Scientist: Which surface of the bacterial heme-degrading monooxygenase HmoB does this minibinder cover?

Target: MKASQAIWPSFVGEPMVGSMHVVISQFVVANDMEEEVRQAFRDRPHLVDDAPGFVRMEVVCPVEEPAKFWLMTYWEDAESFQSWHRSHKYQDSHMGIPKGLKLVPGQNKIFQFNHICS

Starting binder: SEYYLSEEEIEAVARIMRREPNWETAERPIRRYLARRGKPRLLQRLIAGQFLFELGASPEDVLRAIFAEPQ

Computed backbone of the complex, before any changes:
Amino acid sequence: MKASQAIWPSFVGEPMVGSMHVVISQFVVANDMEEEVRQAFRDRPHLVDDAPGFVRMEVVCPVEEPAKFWLMTYWEDAESFQSWHRSHKYQDSHMGIPKGLKLVPGQNKIFQFNHICS
Amino acid sequence: SEYYLSEEEIEAVARIMRREPNWETAERPIRRYLARRGKPRLLQRLIAGQFLFELGASPEDVLRAIFAEPQ
């Protein structure tokens, strides 16, 4: 029973059965606010932690590209991620994103992976 | 330009997000709005930026980070 109204664009192949699903969200800071963004993620409210099937989130920057961020999220299966994405609620914020933050256009990307091993 | 939203467009998209707080119900009205503004390609940038909401920021603040023109 597939969700024919798939919110997430279908890419190649089906996820492997019985493996975790990894989703990396990428963005690039345009205006030298990398450290403020790092601190915002350290202080984040962990909203996704309560999503069914969520395993963990790790935030990294390539050593040679400190303005580039990869938000690496791990899910029990692709369906858990898709369900979270469909049902994700937007909330009012008191403080969450550094004021004045600008991201480089065209560098917001999302990648999906089958997890093979640790 | 085609890479940015004006402040009025940001407020309009944010209003849709507040009215339709789940992405499942917000996506189509947002898609239609962006198409009417001649900017349908910006939807994918919003989808790819969805994890920015994990900072707990408001729709307006996230949209400005992604789409506002630099001063």

Colleague: It covers a largely hydrophobic patch of strands and helices, bordered by loops. Binder helix 3 sets F51 against target L71, F81 and W84, and L55 against target A40 and F41. All structures and outcomes here are computed predictions of the interface, not measurements.

Scientist: With the starting binder as the reference, what do R45K, L52Y, E54D and L55R do in helix 3?

Colleague: That variant ranks far worse, with no reliable pose. Originally, L52 meets target F27 and E54 hydrogen-bonds to the target V48 backbone. Shortening the acid or charging the hydrophobic L55 site could hurt, but no substitution is isolated.

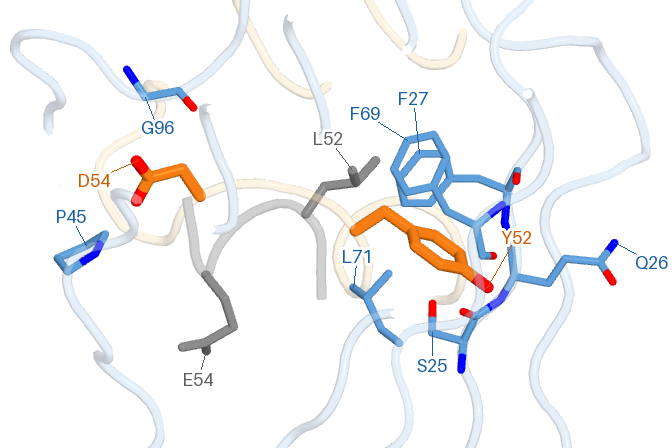
L52Y and E54D overlaid on the earlier pose near target F27, P45 and L71, with old side chains gray, new ones orange and target residues blue. In every panel, a dashed line is a polar contact in that particular model; only those that persist from model to model count as bonds in the text.

Scientist: What about W23S with Q50N?

Colleague: Predicted affinity is about the same. In helix 2, serine gives up tryptophan's packing against target I7 and H85 but hydrogen-bonds to nearby backbone, perhaps compensating. N50 trades a hydrogen bond to target Y90 for contact with target H88.

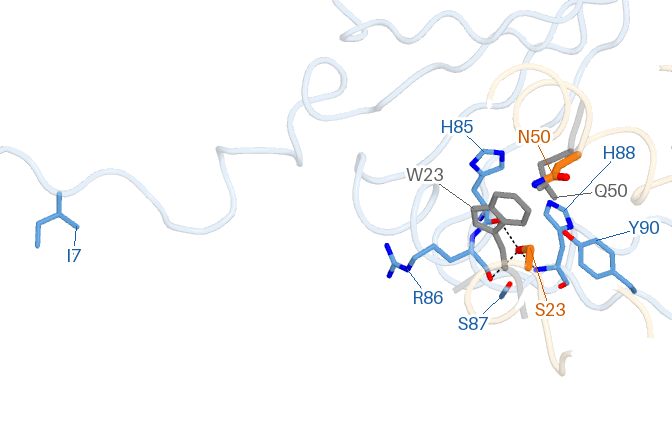
W23S and Q50N beside target I7, H85, H88 and Y90.

Scientist: And W23Y alone?

Colleague: The ranking hardly moves. Tyrosine rests against target Y90 and keeps the backbone hydrogen bond with target H88, so tryptophan itself seems dispensable.

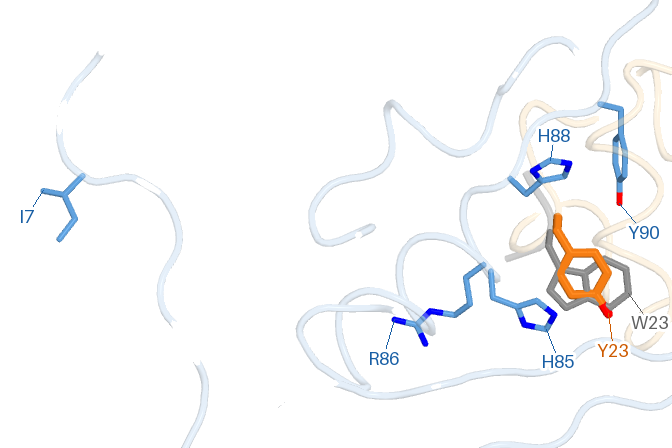
W23Y near target H85, H88 and Y90.

Scientist: How does A57E fare, in the loop after helix 3?

Colleague: It is predicted to bind more weakly. Glutamate retains alanine's contacts with target G96 and I97 and even adds a hydrogen bond, so the contacts don't explain the decline.

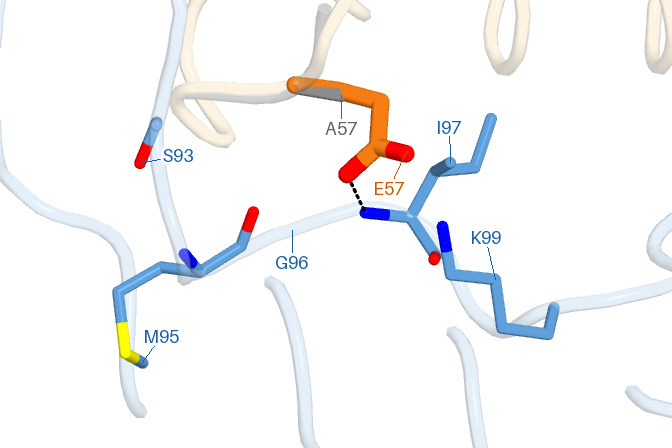
A57E beside target G96 and I97.

Scientist: What if that loop takes G56N and A57V?

Colleague: The pair ranks worse. N56 adds packing against target P45 and L47, while V57 keeps alanine's partners. The loop may prefer small residues, though either substitution could be responsible.

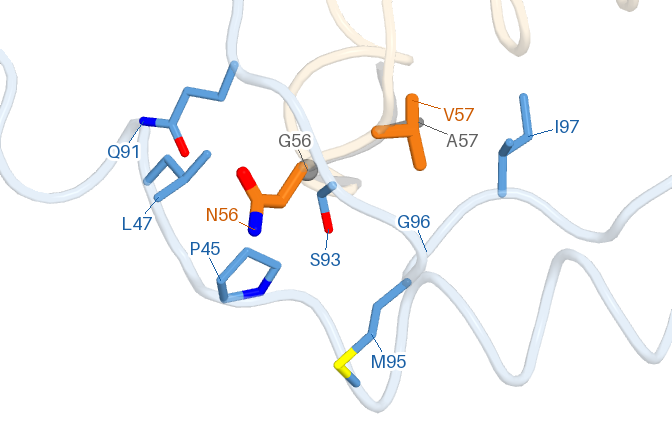
G56N and A57V near target P45, L47, G96 and I97.

Scientist: And A57Y?

Colleague: Predicted affinity is much lower. Tyrosine only grazes target Q91 and I97, and binder A48 loses its backbone hydrogen bond to target S25. The ring probably displaces the binder.

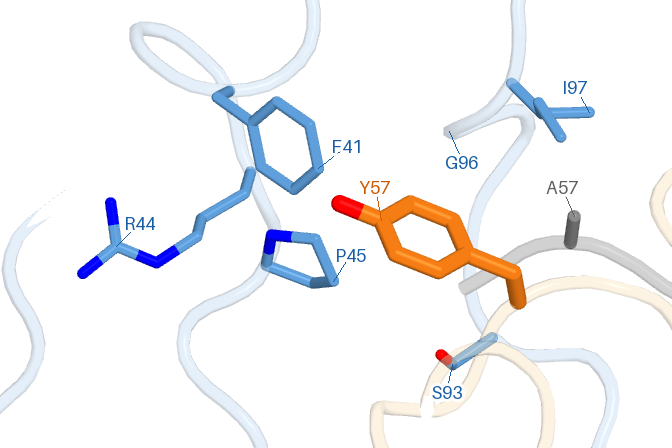
A57Y near target S93, G96 and I97.

Scientist: What comes of combining Q44F, F51M, A57Y and S58N?

Colleague: The variant ranks far worse and cannot be placed with confidence. Q44 and S58 have little contact to lose, but F51M removes a well-surrounded aromatic ring. Its cost is unclear, since A57Y is already damaging alone.

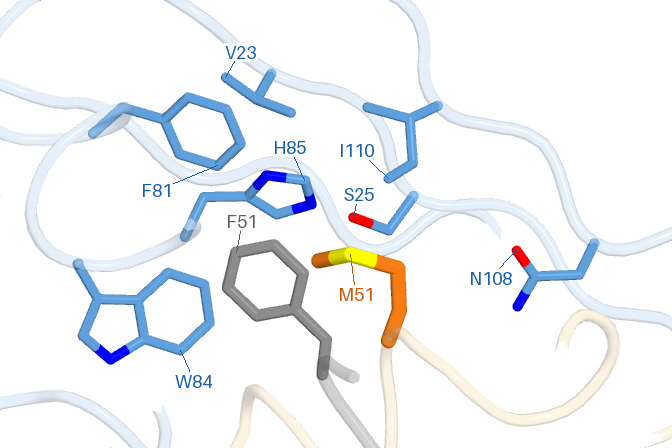
F51M among target S25, F81 and W84.

Scientist: How about A48S with D61Y?

Colleague: This variant is predicted to bind more tightly and becomes the reference. S48, in helix 3, keeps alanine's contacts and adds target I110. Y61, in helix 4, reaches target M95 as well as I97. Either extension of the packing might help.

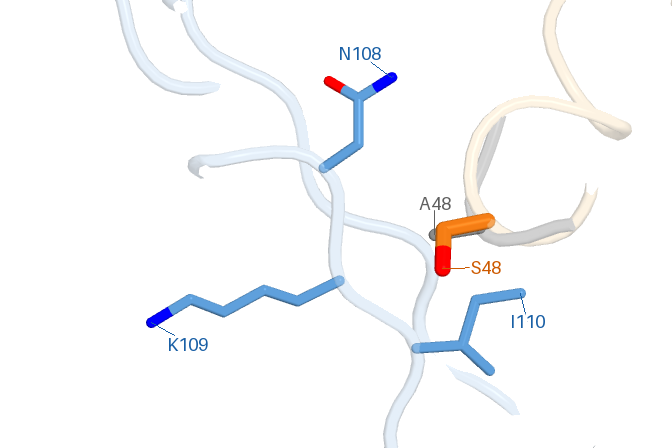
A48S beside target N108, K109 and I110.

Scientist: What does G56Y do on that background?

Colleague: It ranks far worse. Tyrosine touches target I97, but binder W23 loses its hold on target H85 and H88. Glycine makes only light contact here, so its value may be compactness or backbone flexibility.

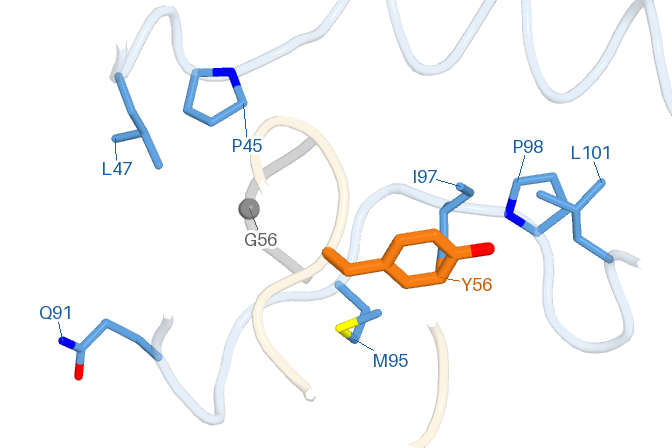
G56Y near target P45, L47 and I97.

Scientist: And R31W, Q50F, F53L and S58L together?

Colleague: Predicted binding is far weaker, and no dependable pose emerges. Phenylalanine cannot reproduce Q50's hydrogen bond to target H85, and F53L removes the ring lying against target Y90. R31 and S58 have little or no contact beforehand, but individual effects can't be separated.

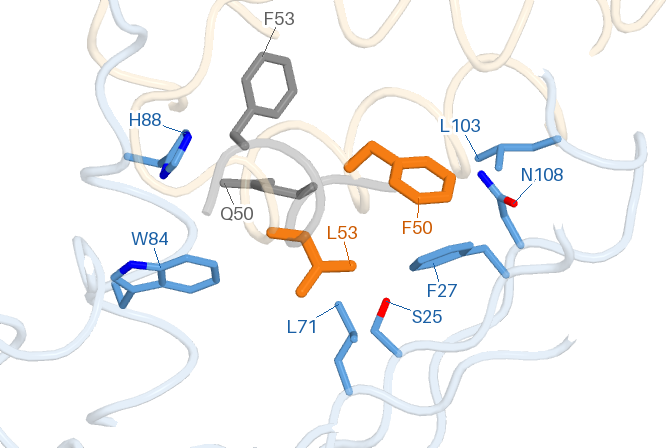
Q50F and F53L overlaid on the earlier pose, with target F27, W84 and H88.

Scientist: What about R31V, R45H, Q50H and Y61D?

Colleague: Predicted affinity rises, making this the reference. H45 shifts from target P105 to G106, and its backbone bonds to target N108. H50 lies against target H85 and H88, hydrogen-bonding to the latter. V31 makes no lasting contact. Restoring D61 gives up target M95, so the tyrosine appears unnecessary, though no single substitution earns the credit.

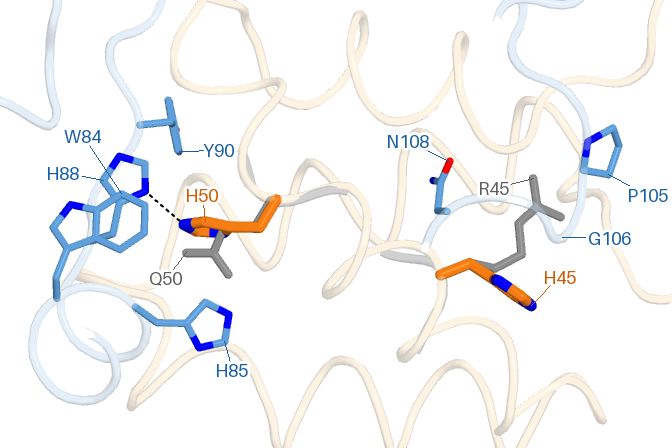
Q50H and R45H with target H85, H88, G106 and N108.

Scientist: What happens on reverting with H50Q?

Colleague: It ranks about level, and H50 stays. Glutamine packs against target W84 and H85 and bonds to the latter's backbone. Either polar residue seems to serve, suggesting histidine here doesn't drive the preceding gain.

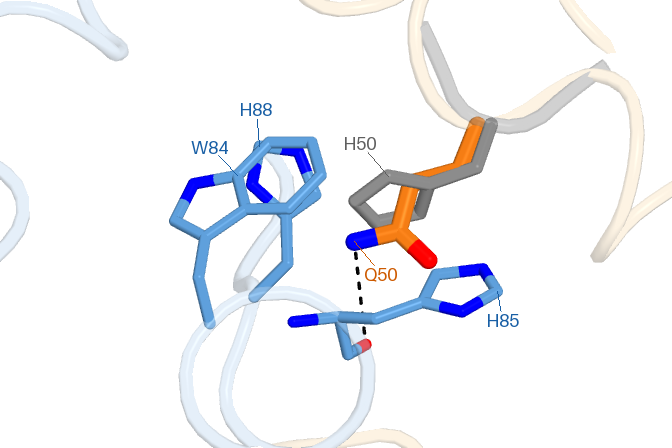
H50Q beside target W84, H85 and H88.

Scientist: And E24Q with E54K?

Colleague: That pair is predicted to bind much more weakly. Q24 still touches target R86 but loses their backbone bond. K54 abandons target L47 and V48 for W84. Glutamate can accept hydrogen bonds from their backbone amides and lysine cannot, a plausible cause that isn't isolated here.

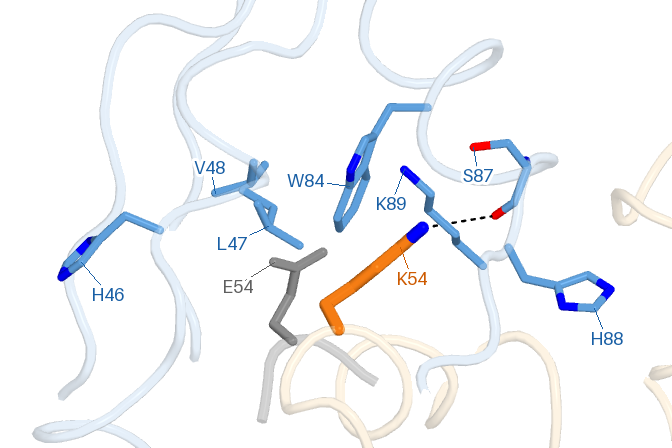
E54K near target L47, V48 and W84.

Scientist: How does H45E fare?

Colleague: It ranks better and is carried into the reference. Glutamate keeps histidine's contacts while adding hydrogen bonds to target N108 and the target G106 backbone. Its carboxylate probably suits the donors on this loop, and this time the gain belongs to one substitution.

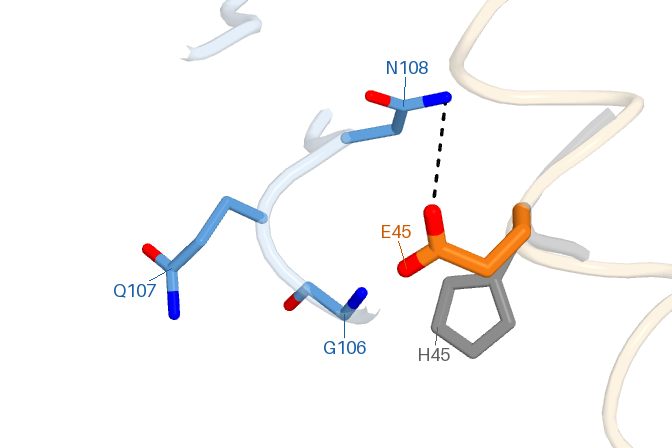
H45E beside target G106, Q107 and N108.

Scientist: What does A57L do?

Colleague: Predicted affinity falls sharply. Leucine still meets target I97, but alanine's backbone bond with target M95 disappears, as does the bond from binder S48 to target S25. Added bulk seems to disturb how the binder sits.

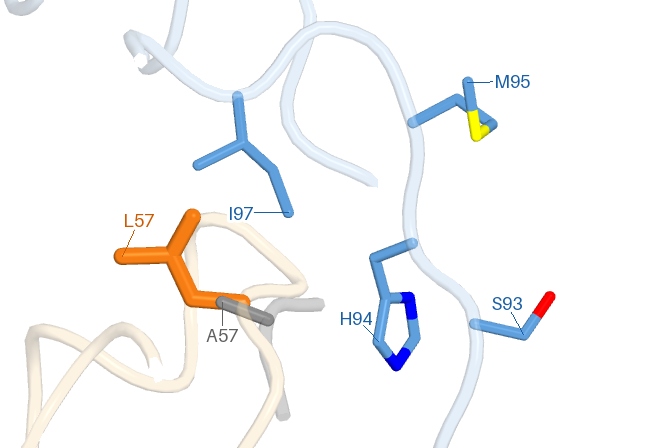
A57L near target M95 and I97.

Scientist: And A57Y on this reference?

Colleague: Again it ranks far worse. The same bonds to target M95 and S25 vanish, and binder W23 loses target H85 and H88. That fits a site with little room beyond a methyl group.

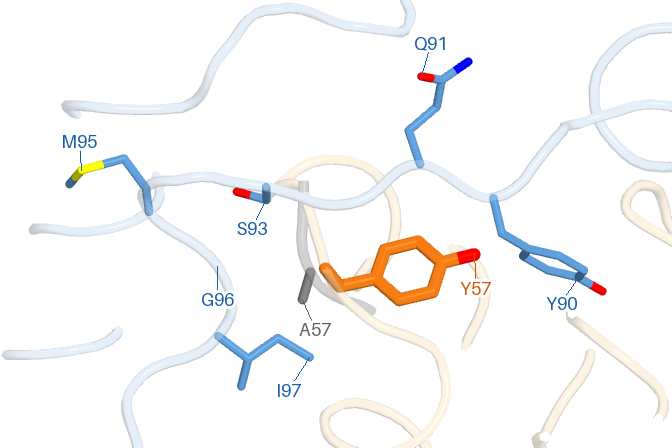
A57Y near target M95, G96 and I97.

Scientist: What about S48F with R64F?

Colleague: Binding is predicted to be weaker. F48 adds target P9 and I110, and F64 in helix 4 meets target G100. However, position 48 loses its bond to target S25, and H50 its bond to target Y90. The extra packing may not repay those losses.

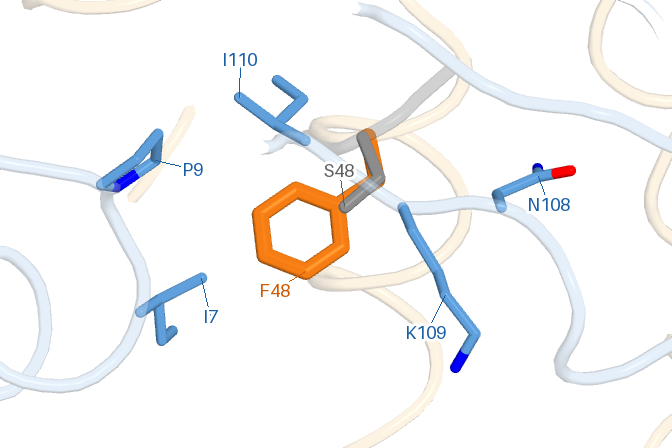
S48F among target P9, N108, K109 and I110.

Scientist: And L52F, E54G, L55R and A68L?

Colleague: This variant ranks far worse. F52 adds target L71 and L68 keeps a backbone bond to target K102, but G54 loses glutamate's contacts. R55 leaves leucine's site at target A40, F41, G96 and I97, which likely disfavors charge. Those losses are plausible causes, though their shares are unknown.

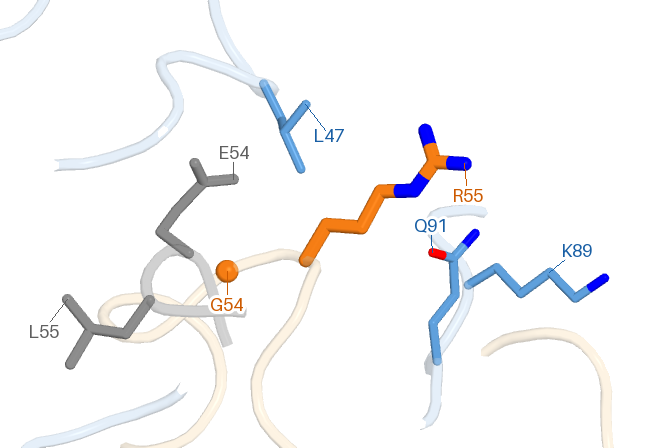
L55R and E54G near target L47, K89 and Q91, with the old binder overlaid on the new pose.

Scientist: Which design ranks best overall?

Colleague: The reference reached with H45E, which is predicted to bind far more tightly than the start and has a confidently modelled interface. Its net substitutions are R31V, R45E, A48S and Q50H.

Final binder: SEYYLSEEEIEAVARIMRREPNWETAERPIVRYLARRGKPRLLQELISGHFLFELGASPEDVLRAIFAEPQ

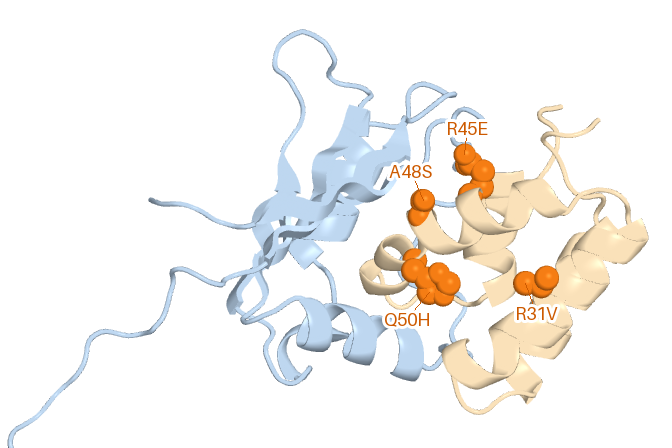
The final complex, with the target pale blue, the binder pale orange and side chains that differ from the start as orange spheres.

Scientist: So what does this target want from a binder?

Colleague: The predictions favor a hydrophobic face on helix 3: aromatic F51 against target L71, F81 and W84, L52 against target F27, and L55 against target A40 and F41. They also favor glutamates that reach target backbone, E54 at target L47 and V48 and E45 at target G106. Among these positions, only 45 is tested alone.

Binder position 48 appears to suit a small residue and 50 a polar one, while 23 tolerates variety. The predictions favor keeping G56 and A57 small, and avoiding positive charge at 54 and 55, although that evidence comes from combined substitutions. Larger side chains that add contacts tend to rank worse when hydrogen bonds elsewhere are lost.